# Designing a minibinder against the Wilnyevirus minor tail protein

Target, the Wilnyevirus minor tail protein (possibly one domain of it): MSWQVELTKSLDEEGIVAYDVLDSTGHSLRVDVGTRQAIEIYRRGSAIGFSILEWDETGGLISEEHHTSIGLGEPTPVTIPLLVDITTSIYSEYE

Starting binder: QERPSIDLDLFDDGVYVISFETPRMRRILERALDRRSDEFLHAFDGNEVVVVDRRASEAGERTFLAALRRGAISAGAAGALFFVFRLRRRRR

Predicted complex (target, then binder):
């Protein structure tokens, strides 16, 4: 809860909209990029993971690319800026 | 069978391990960490990077810099660094 709120706020300050998604594995943040892709940011145990999702024209998921896992437990105000930099770097590749 | 257990209280706040799977993510991480070199020291080894927050862990910073001067950061550098910190913090 608190890391998702803090990261969402920090991304908003960079002009990047992140929204909450709930699925069978729990809550994640999603940032839409490109025409049918998104960055998904999620907690896996003691790590924060990043995936890039891609869908076809019918809404079927055709690709999930798992890019990184940061093993430091709950994100803190010190590590949130690093997560923002990673997110903005990925985001900029789809501009 | 009496093996020492890992005590999580031995890990210093401000020392992190980041794992990644792709050359794309390596480049993104390297760029992000380089832009924040005032705040973080880092060393890549295989598909991991050890990151030390310079402000949060003076002991971690000193150990990292000493290891770099000796050329001692190698494969498994993250594990070796955490192991050293674990022993020092518990054995004062």
């Amino acid at each position: 809860m608190s890391w998702q709120v803090e990261l969402t706020k920090s991304l908003d300050e960079e002009g990047i909209v992140a929204y909450d998604v709930l699925d069978s594995t729990g809550h994640s943040l999603r940032v839409d990029v490109g025409t049918r892709q998104a960055i998904e940011i999620y907690r896996r145990g003691s790590a924060i993971g990043f995936s890039i999702l891609e869908w076809d024209e019918t809404g079927g998921l055709i690709s999930e690319e798992h890019h990184t896992s940061i093993g430091l437990g709950e994100p803190t105000p010190v590590t949130i800026p690093l997560l923002v930099d990673i997110t903005t770097s990925i985001y900029s590749e789809y501009e | 069978q009496e093996r020492p257990s890992i005590d999580l209280d031995l890990f210093d706040d401000g020392v992190y391990v980041i794992s990644f799977e792709t050359p794309r993510m390596r480049r993104i991480l390297e760029r992000a960490l380089d832009r924040r070199s005032d705040e973080f020291l880092h060393a890549f080894d295989g598909n991991e990077v050890v990151v030390v927050d310079r402000r949060a862990s003076e002991a971690g910073e000193r150990t990292f810099l000493a290891a770099l001067r000796r050329g001692a950061i190698s494969a498994g550098a993250a594990g070796a660094l955490f192991f050293v910190f674990r022993l020092r913090r518990r054995r004062r």

Every structure and binding outcome described here was computed, not measured.

## The binder's loop and second helix

Trial 1 introduced Glu21Pro/Arg24Lys into the starting binder, the first baseline, and predicted binding was much weaker. The backbone of loop residue Glu21 had hydrogen-bonded to target His67, while Arg24 had formed a salt bridge with target Glu93. The variant could not be placed reliably. Proline's missing backbone NH or lysine's shorter reach may have been responsible.

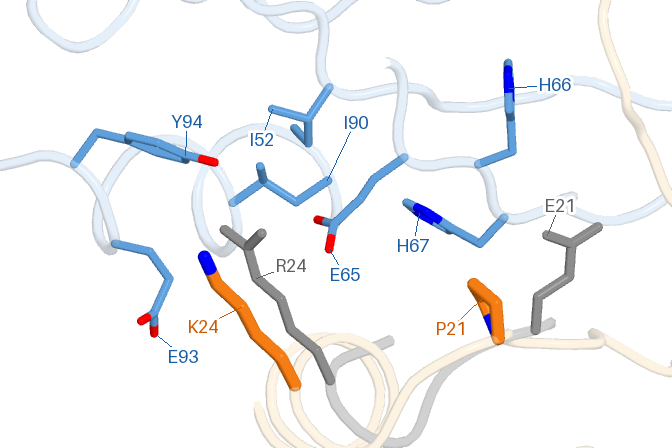
Arg24Lys and Glu21Pro near target His67, Glu93 and Tyr94, with old side chains gray, new ones orange and target residues blue. Each close-up shows one of several predicted models, with close polar atoms joined by dashes; the description keeps to bonds found in a majority of the models.

In trial 2, Pro4Glu/Glu21Asp left predicted binding essentially unchanged. Binder position 4 made no lasting contact either way. Asp21 lost the backbone bond to target His67 and only grazed His66 and Thr68, apparently at little cost.

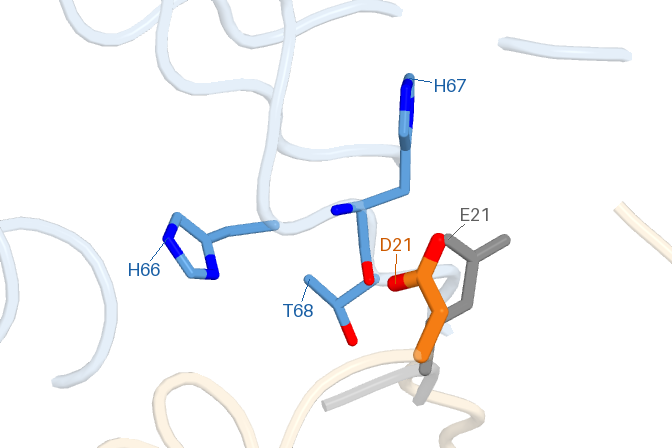
Glu21Asp beside target His66, His67 and Thr68.

Arg35His/Arg36Tyr, in trial 3, weakened predicted binding. In the binder's second helix, Arg35 had brushed target Asp85, and Arg36 had formed a salt bridge with it and packed against Pro81. No dependable pose emerged, perhaps because both positive charges beside that aspartate were gone.

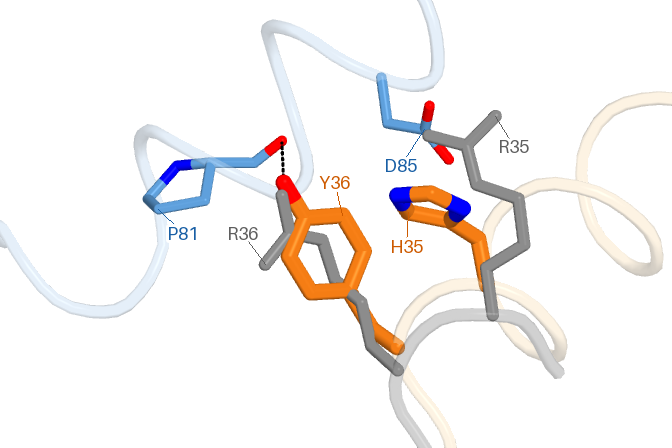
Arg36Tyr and Arg35His near target Pro81 and Asp85.

Trial 4 combined Pro4Glu/Asp7Ile/Met25Gln, and predicted binding was stronger, making this the baseline. In the binder's first helix, Glu4 hydrogen-bonded to target Ser46 and Ile7 grazed Gly71, both new contacts. Gln25 kept methionine's packing against target His67 but not Ile90, and binder Ile28 and Arg31 gained hydrogen bonds to target Ser89. No mutation could be credited alone, though Pro4Glu had brought no evident gain in trial 2.

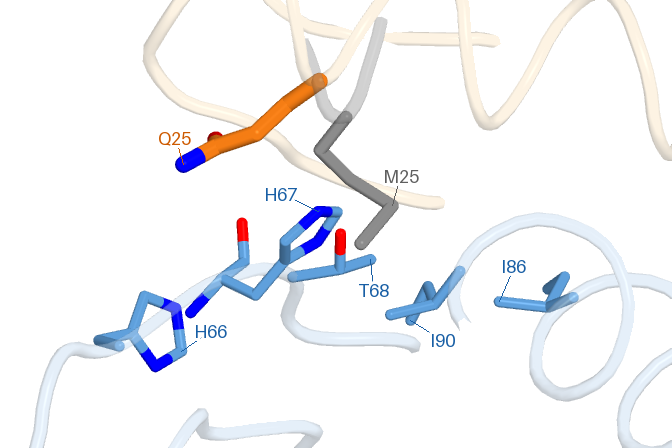
Met25Gln among target His66, His67, Thr68, Ile86 and Ile90.

## The paired strand and neighboring hydrophobic contacts

With Phe11Ile/Tyr16Leu/Arg35Lys in trial 5, predicted binding became much weaker. Binder Phe11 and Tyr16 had both packed against target Leu72 and Thr79. Ile11 lost steady contact, Leu16 made only glancing ones, and the binder shifted. Lys35 remained as peripheral as the arginine, so the loss of broad aromatic surfaces seemed the likelier cause.

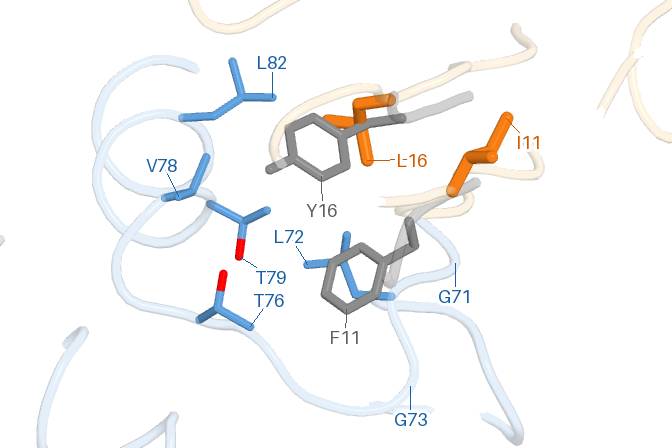
Phe11Ile and Tyr16Leu near target Leu72, Gly73, Thr79 and Leu82.

Trial 6, Tyr16Glu/Leu29Lys, also gave far weaker predicted binding, and the binder's placement became uncertain. Tyr16 had covered target Leu72, and Leu29 had rested on target Thr68 and Ile86. Burying charges against these largely nonpolar surfaces would probably have cost favorable interactions with water.

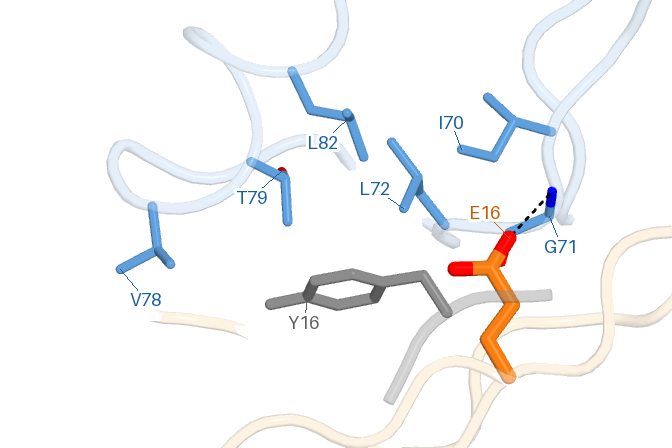
Tyr16Glu near target Ile70, Leu72, Thr79 and Leu82.

Val17Pro/Ser19Phe strengthened predicted binding in trial 7 and became the baseline. Both positions, on the binder's first strand, kept their backbone pairing with the target, 17 with Gly71 and 19 with Ser69. Phe19 gave up serine's side-chain bond, but Pro17 added packing against Gly71. Binder Phe11 traded target Thr79 for Ser46 and Gly71, Tyr16 reached target Ile70, and Glu4 lost its bond to Ser46. Closer packing along the strand may have outweighed the losses.

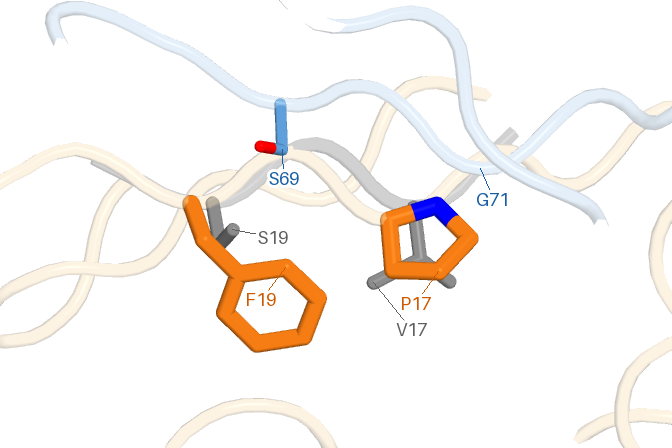
Ser19Phe and Val17Pro alongside target Ser69 and Gly71.

In trial 8, Phe19Gln/Ile28Phe made predicted binding much weaker, leaving no reliable pose. Binder Ile28 had nestled among target His67, Ser89, Ile90 and Glu93, where a phenyl ring may have been too bulky. The change at position 19, which had paired with target Ser69, could also have contributed.

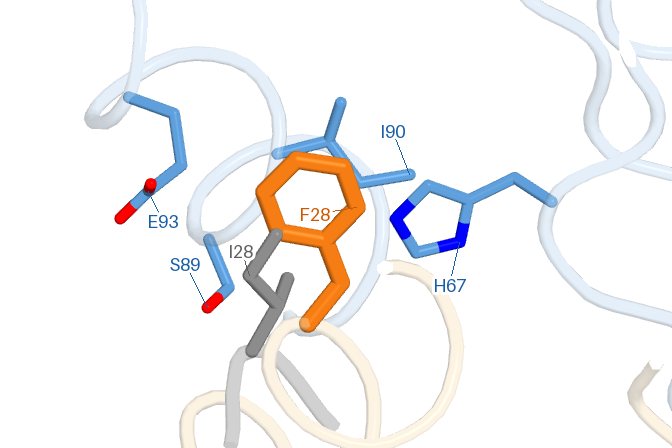
Ile28Phe, laid onto the baseline's pose, among target His67, Ser89, Ile90 and Glu93.

## Polar edges and peripheral positions

Trial 9 tested Glu21Asp/Arg36Gln, and predicted binding was weaker. Binder Asp21 preserved the hydrogen bond that Glu21 by then made to target His66. Gln36 replaced the salt bridge to target Asp85 with a neutral hydrogen bond. Binder Arg35 also lost its salt bridge to target Glu14, and Phe40 its packing against target Leu82.

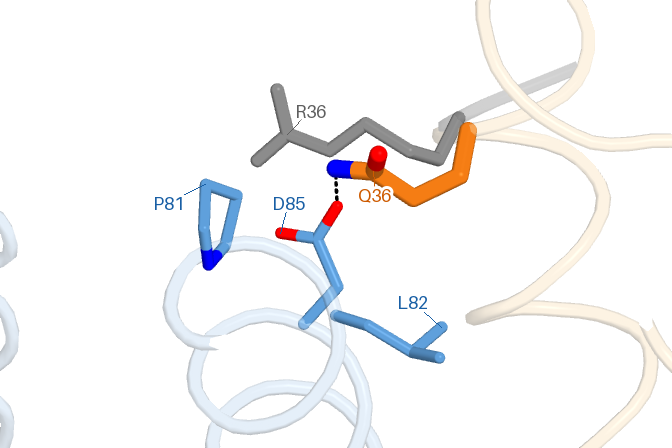
Arg36Gln beside target Pro81, Leu82 and Asp85.

Val15Ile/Leu81Ala made no appreciable difference to predicted binding in trial 10, so the baseline stayed. Binder position 15 only skimmed target Gly71 with either side chain, and position 81, in the binder's fourth helix, had no steady target contact.

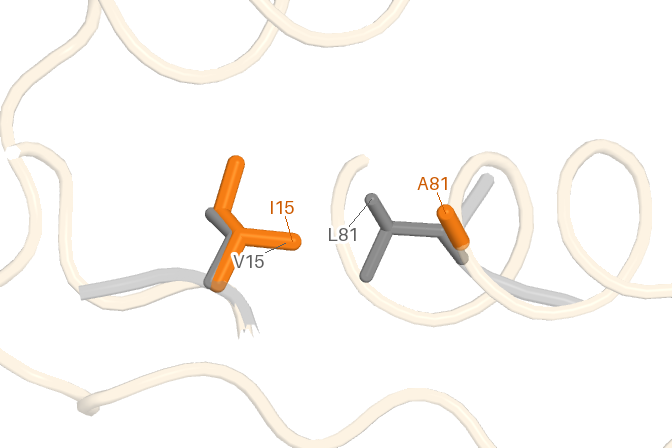
Val15Ile and Leu81Ala, with no target residue close enough to draw.

For Glu21Leu/Val51Gly in trial 11, predicted binding was far weaker, and no credible pose remained. Leucine's side chain could not replace the hydrogen bond from binder Glu21 to target His66. Glycine removed the side chain that had packed against target Leu82 and may also have loosened the binder's third strand.

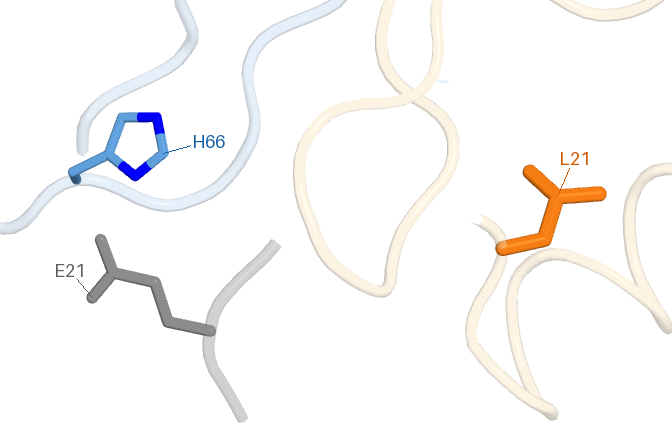
Glu21Leu, laid onto the baseline's pose, near target His66.

Trial 12 introduced Leu8Val/Gln25Ala, which greatly weakened predicted binding. Binder Val8 lost leucine's faint contact with target Ser46. Ala25 still touched target His67 but lacked glutamine's hydrogen bond to the His66 backbone. Binder Phe11 and Tyr16 also lost some packing, and new hydrogen bonds from Arg24 and Arg35 apparently did not compensate.

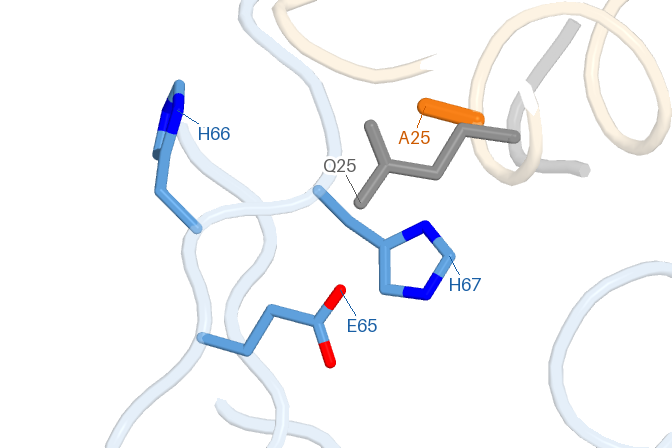
Gln25Ala near target Glu65, His66 and His67.

## The strand, the loop and the contacts around target Leu82

Ile18Leu/Phe19Leu, in trial 13, gave much weaker predicted binding. Local contacts did not explain this: binder Leu18 still packed against target Ile70, while Leu19 kept its pairing with Ser69 and added a bond to Thr68. Farther away, binder Phe11, Glu21 and Arg35 lost contacts with target Ser46, His66 and Glu14, respectively, suggesting a subtly altered fit.

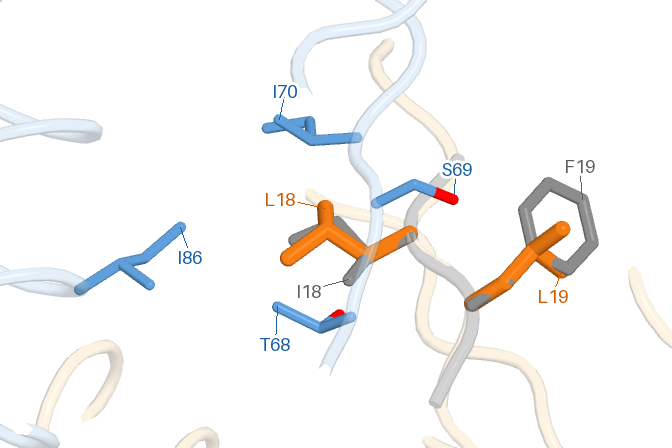
Phe19Leu and Ile18Leu beside target Thr68, Ser69, Ile70 and Ile86.

In trial 14, Glu21Asp/Arg36Gln/Ala77Ile left predicted binding about level with the baseline, which was retained. Unlike in trial 9, binder Gln36 also packed against target Leu82, and Phe40 kept its contact there. This may have offset the lost salt bridges. The only added mutation, Ala77Ile, made no steady target contact, so any effect was presumably indirect.

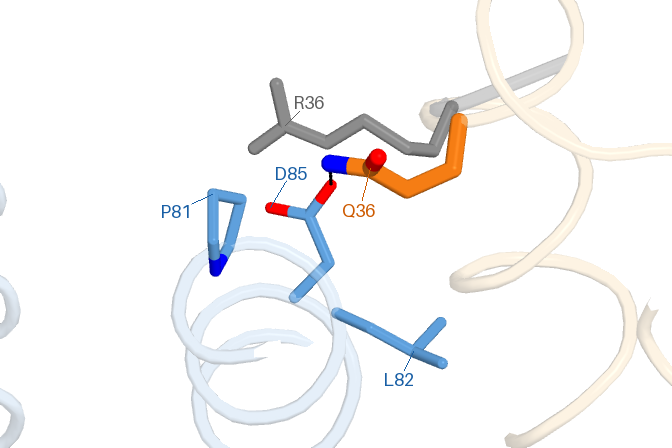
Arg36Gln near target Pro81, Leu82 and Asp85.

Predicted binding fell sharply with Glu4Asn/Glu21Leu in trial 15, and the pose was again unresolved. Binder Glu4 no longer had a steady target contact, so suspicion fell on Leu21, which could not make the side-chain hydrogen bond to target His66.

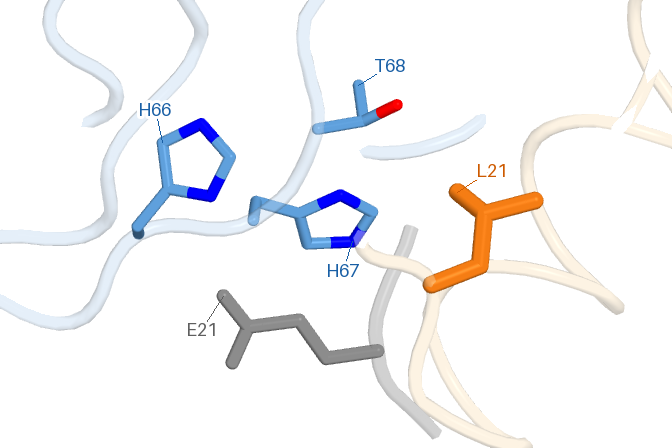
Glu21Leu beside target His66, His67 and Thr68.

Trial 16, Ala32Leu/Val51Ala, produced much weaker predicted binding and no trustworthy pose. Binder Ala32 had sat against target Asp85 and Ile86, probably with little room for leucine. Ala51 shortened the side chain that had reached target Leu82. Crowding, a gap or both could have been responsible.

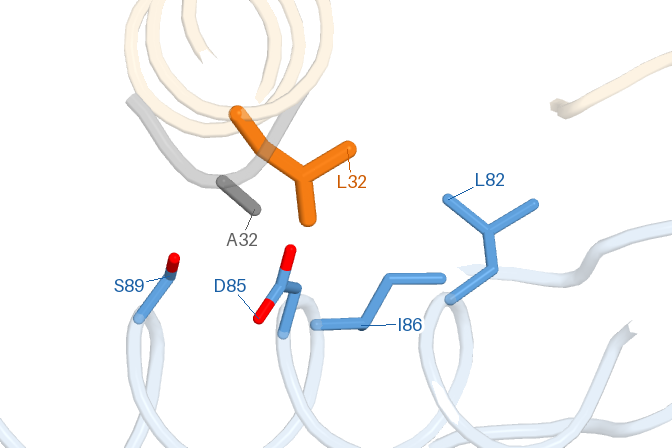
Ala32Leu among target Leu82, Asp85, Ile86 and Ser89.

## The binder's first helix

With Leu8Arg/Leu10Phe/Arg36Gln in trial 17, predicted binding was weaker. Neither binder Arg8 nor Phe10 held a steady target contact, and Gln36 again offered target Asp85 only a hydrogen bond. Binder Arg35 exchanged target Glu14 for Asp85 and Thr88. As in trial 9, binder Phe40 lost target Leu82, which may have mattered.

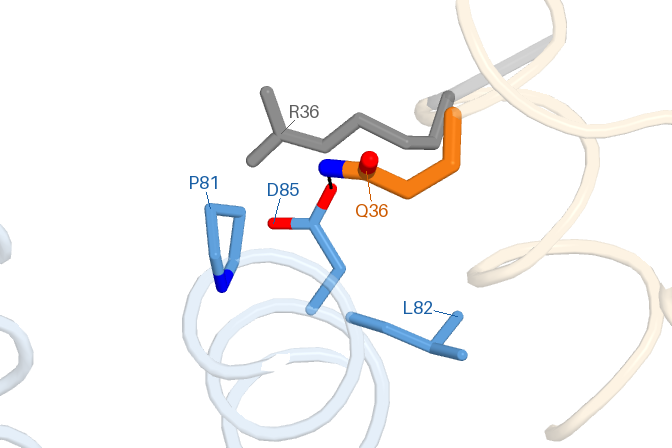
Arg36Gln next to target Pro81, Leu82 and Asp85.

Trial 18 paired Leu8Arg/Val49Ala, and predicted binding was stronger, so both were kept. Binder Arg8 lost leucine's slight contact with target Ser46, and position 49, in the third strand, had no steady target contact before or after. The contacts did not explain the gain.

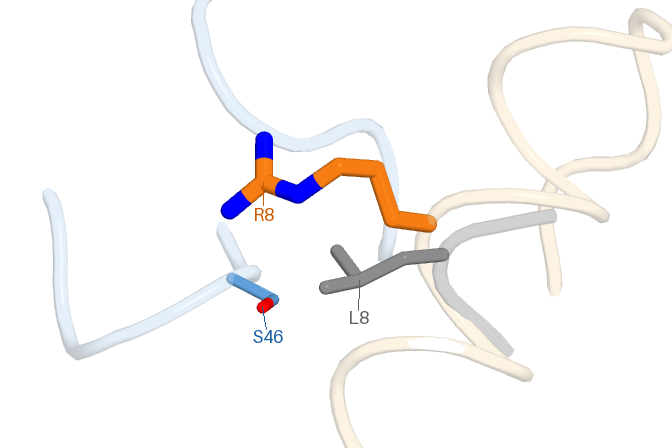
Leu8Arg near target Ser46.

## What the target wants from a binder

The best design came from trial 18 and carried Pro4Glu/Asp7Ile/Leu8Arg/Val17Pro/Ser19Phe/Met25Gln/Val49Ala. Its interface was modelled with confidence, and its predicted binding was much stronger than at the start.

Final binder: QERESIIRDLFDDGVYPIFFETPRQRRILERALDRRSDEFLHAFDGNEAVVVDRRASEAGERTFLAALRRGAISAGAAGALFFVFRLRRRRR

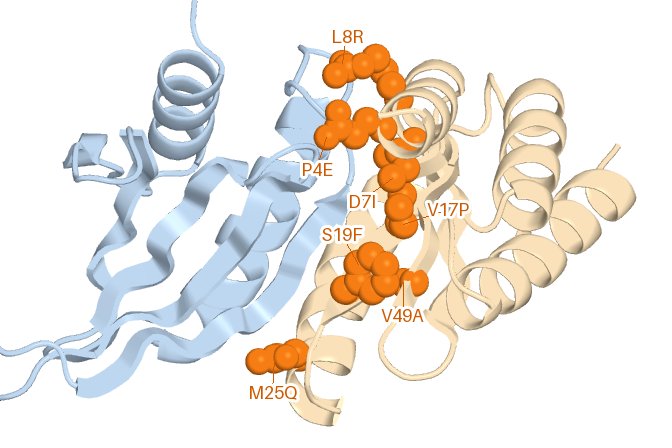
The final complex, with the target pale blue, the binder pale orange and side chains that differ from the start as orange spheres.

The predictions favored a binder strand paired with target Ser69 and Gly71, carrying Pro17, Ile18 and Phe19, with aromatic binder residues at 11 and 16 covering target Leu72. Against the target's helix, they favored closely fitted nonpolar side chains: binder Ile28 on Ile90, Leu29 and a small Ala32 on Ile86, and Phe40 and Val51 on Leu82.

Around this core, the preferred binder had Glu21 (Asp was tolerated) bonding to target His66, Gln25 against target His67, arginines at 24 and 31 facing target Glu93, and arginines at 35 and 36 facing target Asp85.

Because mutations came in groups, the cautions remained inferences. The predictions argued against charges at binder positions 16 and 29, extra bulk at 28 and 32, smaller side chains at 11, 16, 25 and 51, leucine or proline at 21, and usually the loss of positive charge at 36.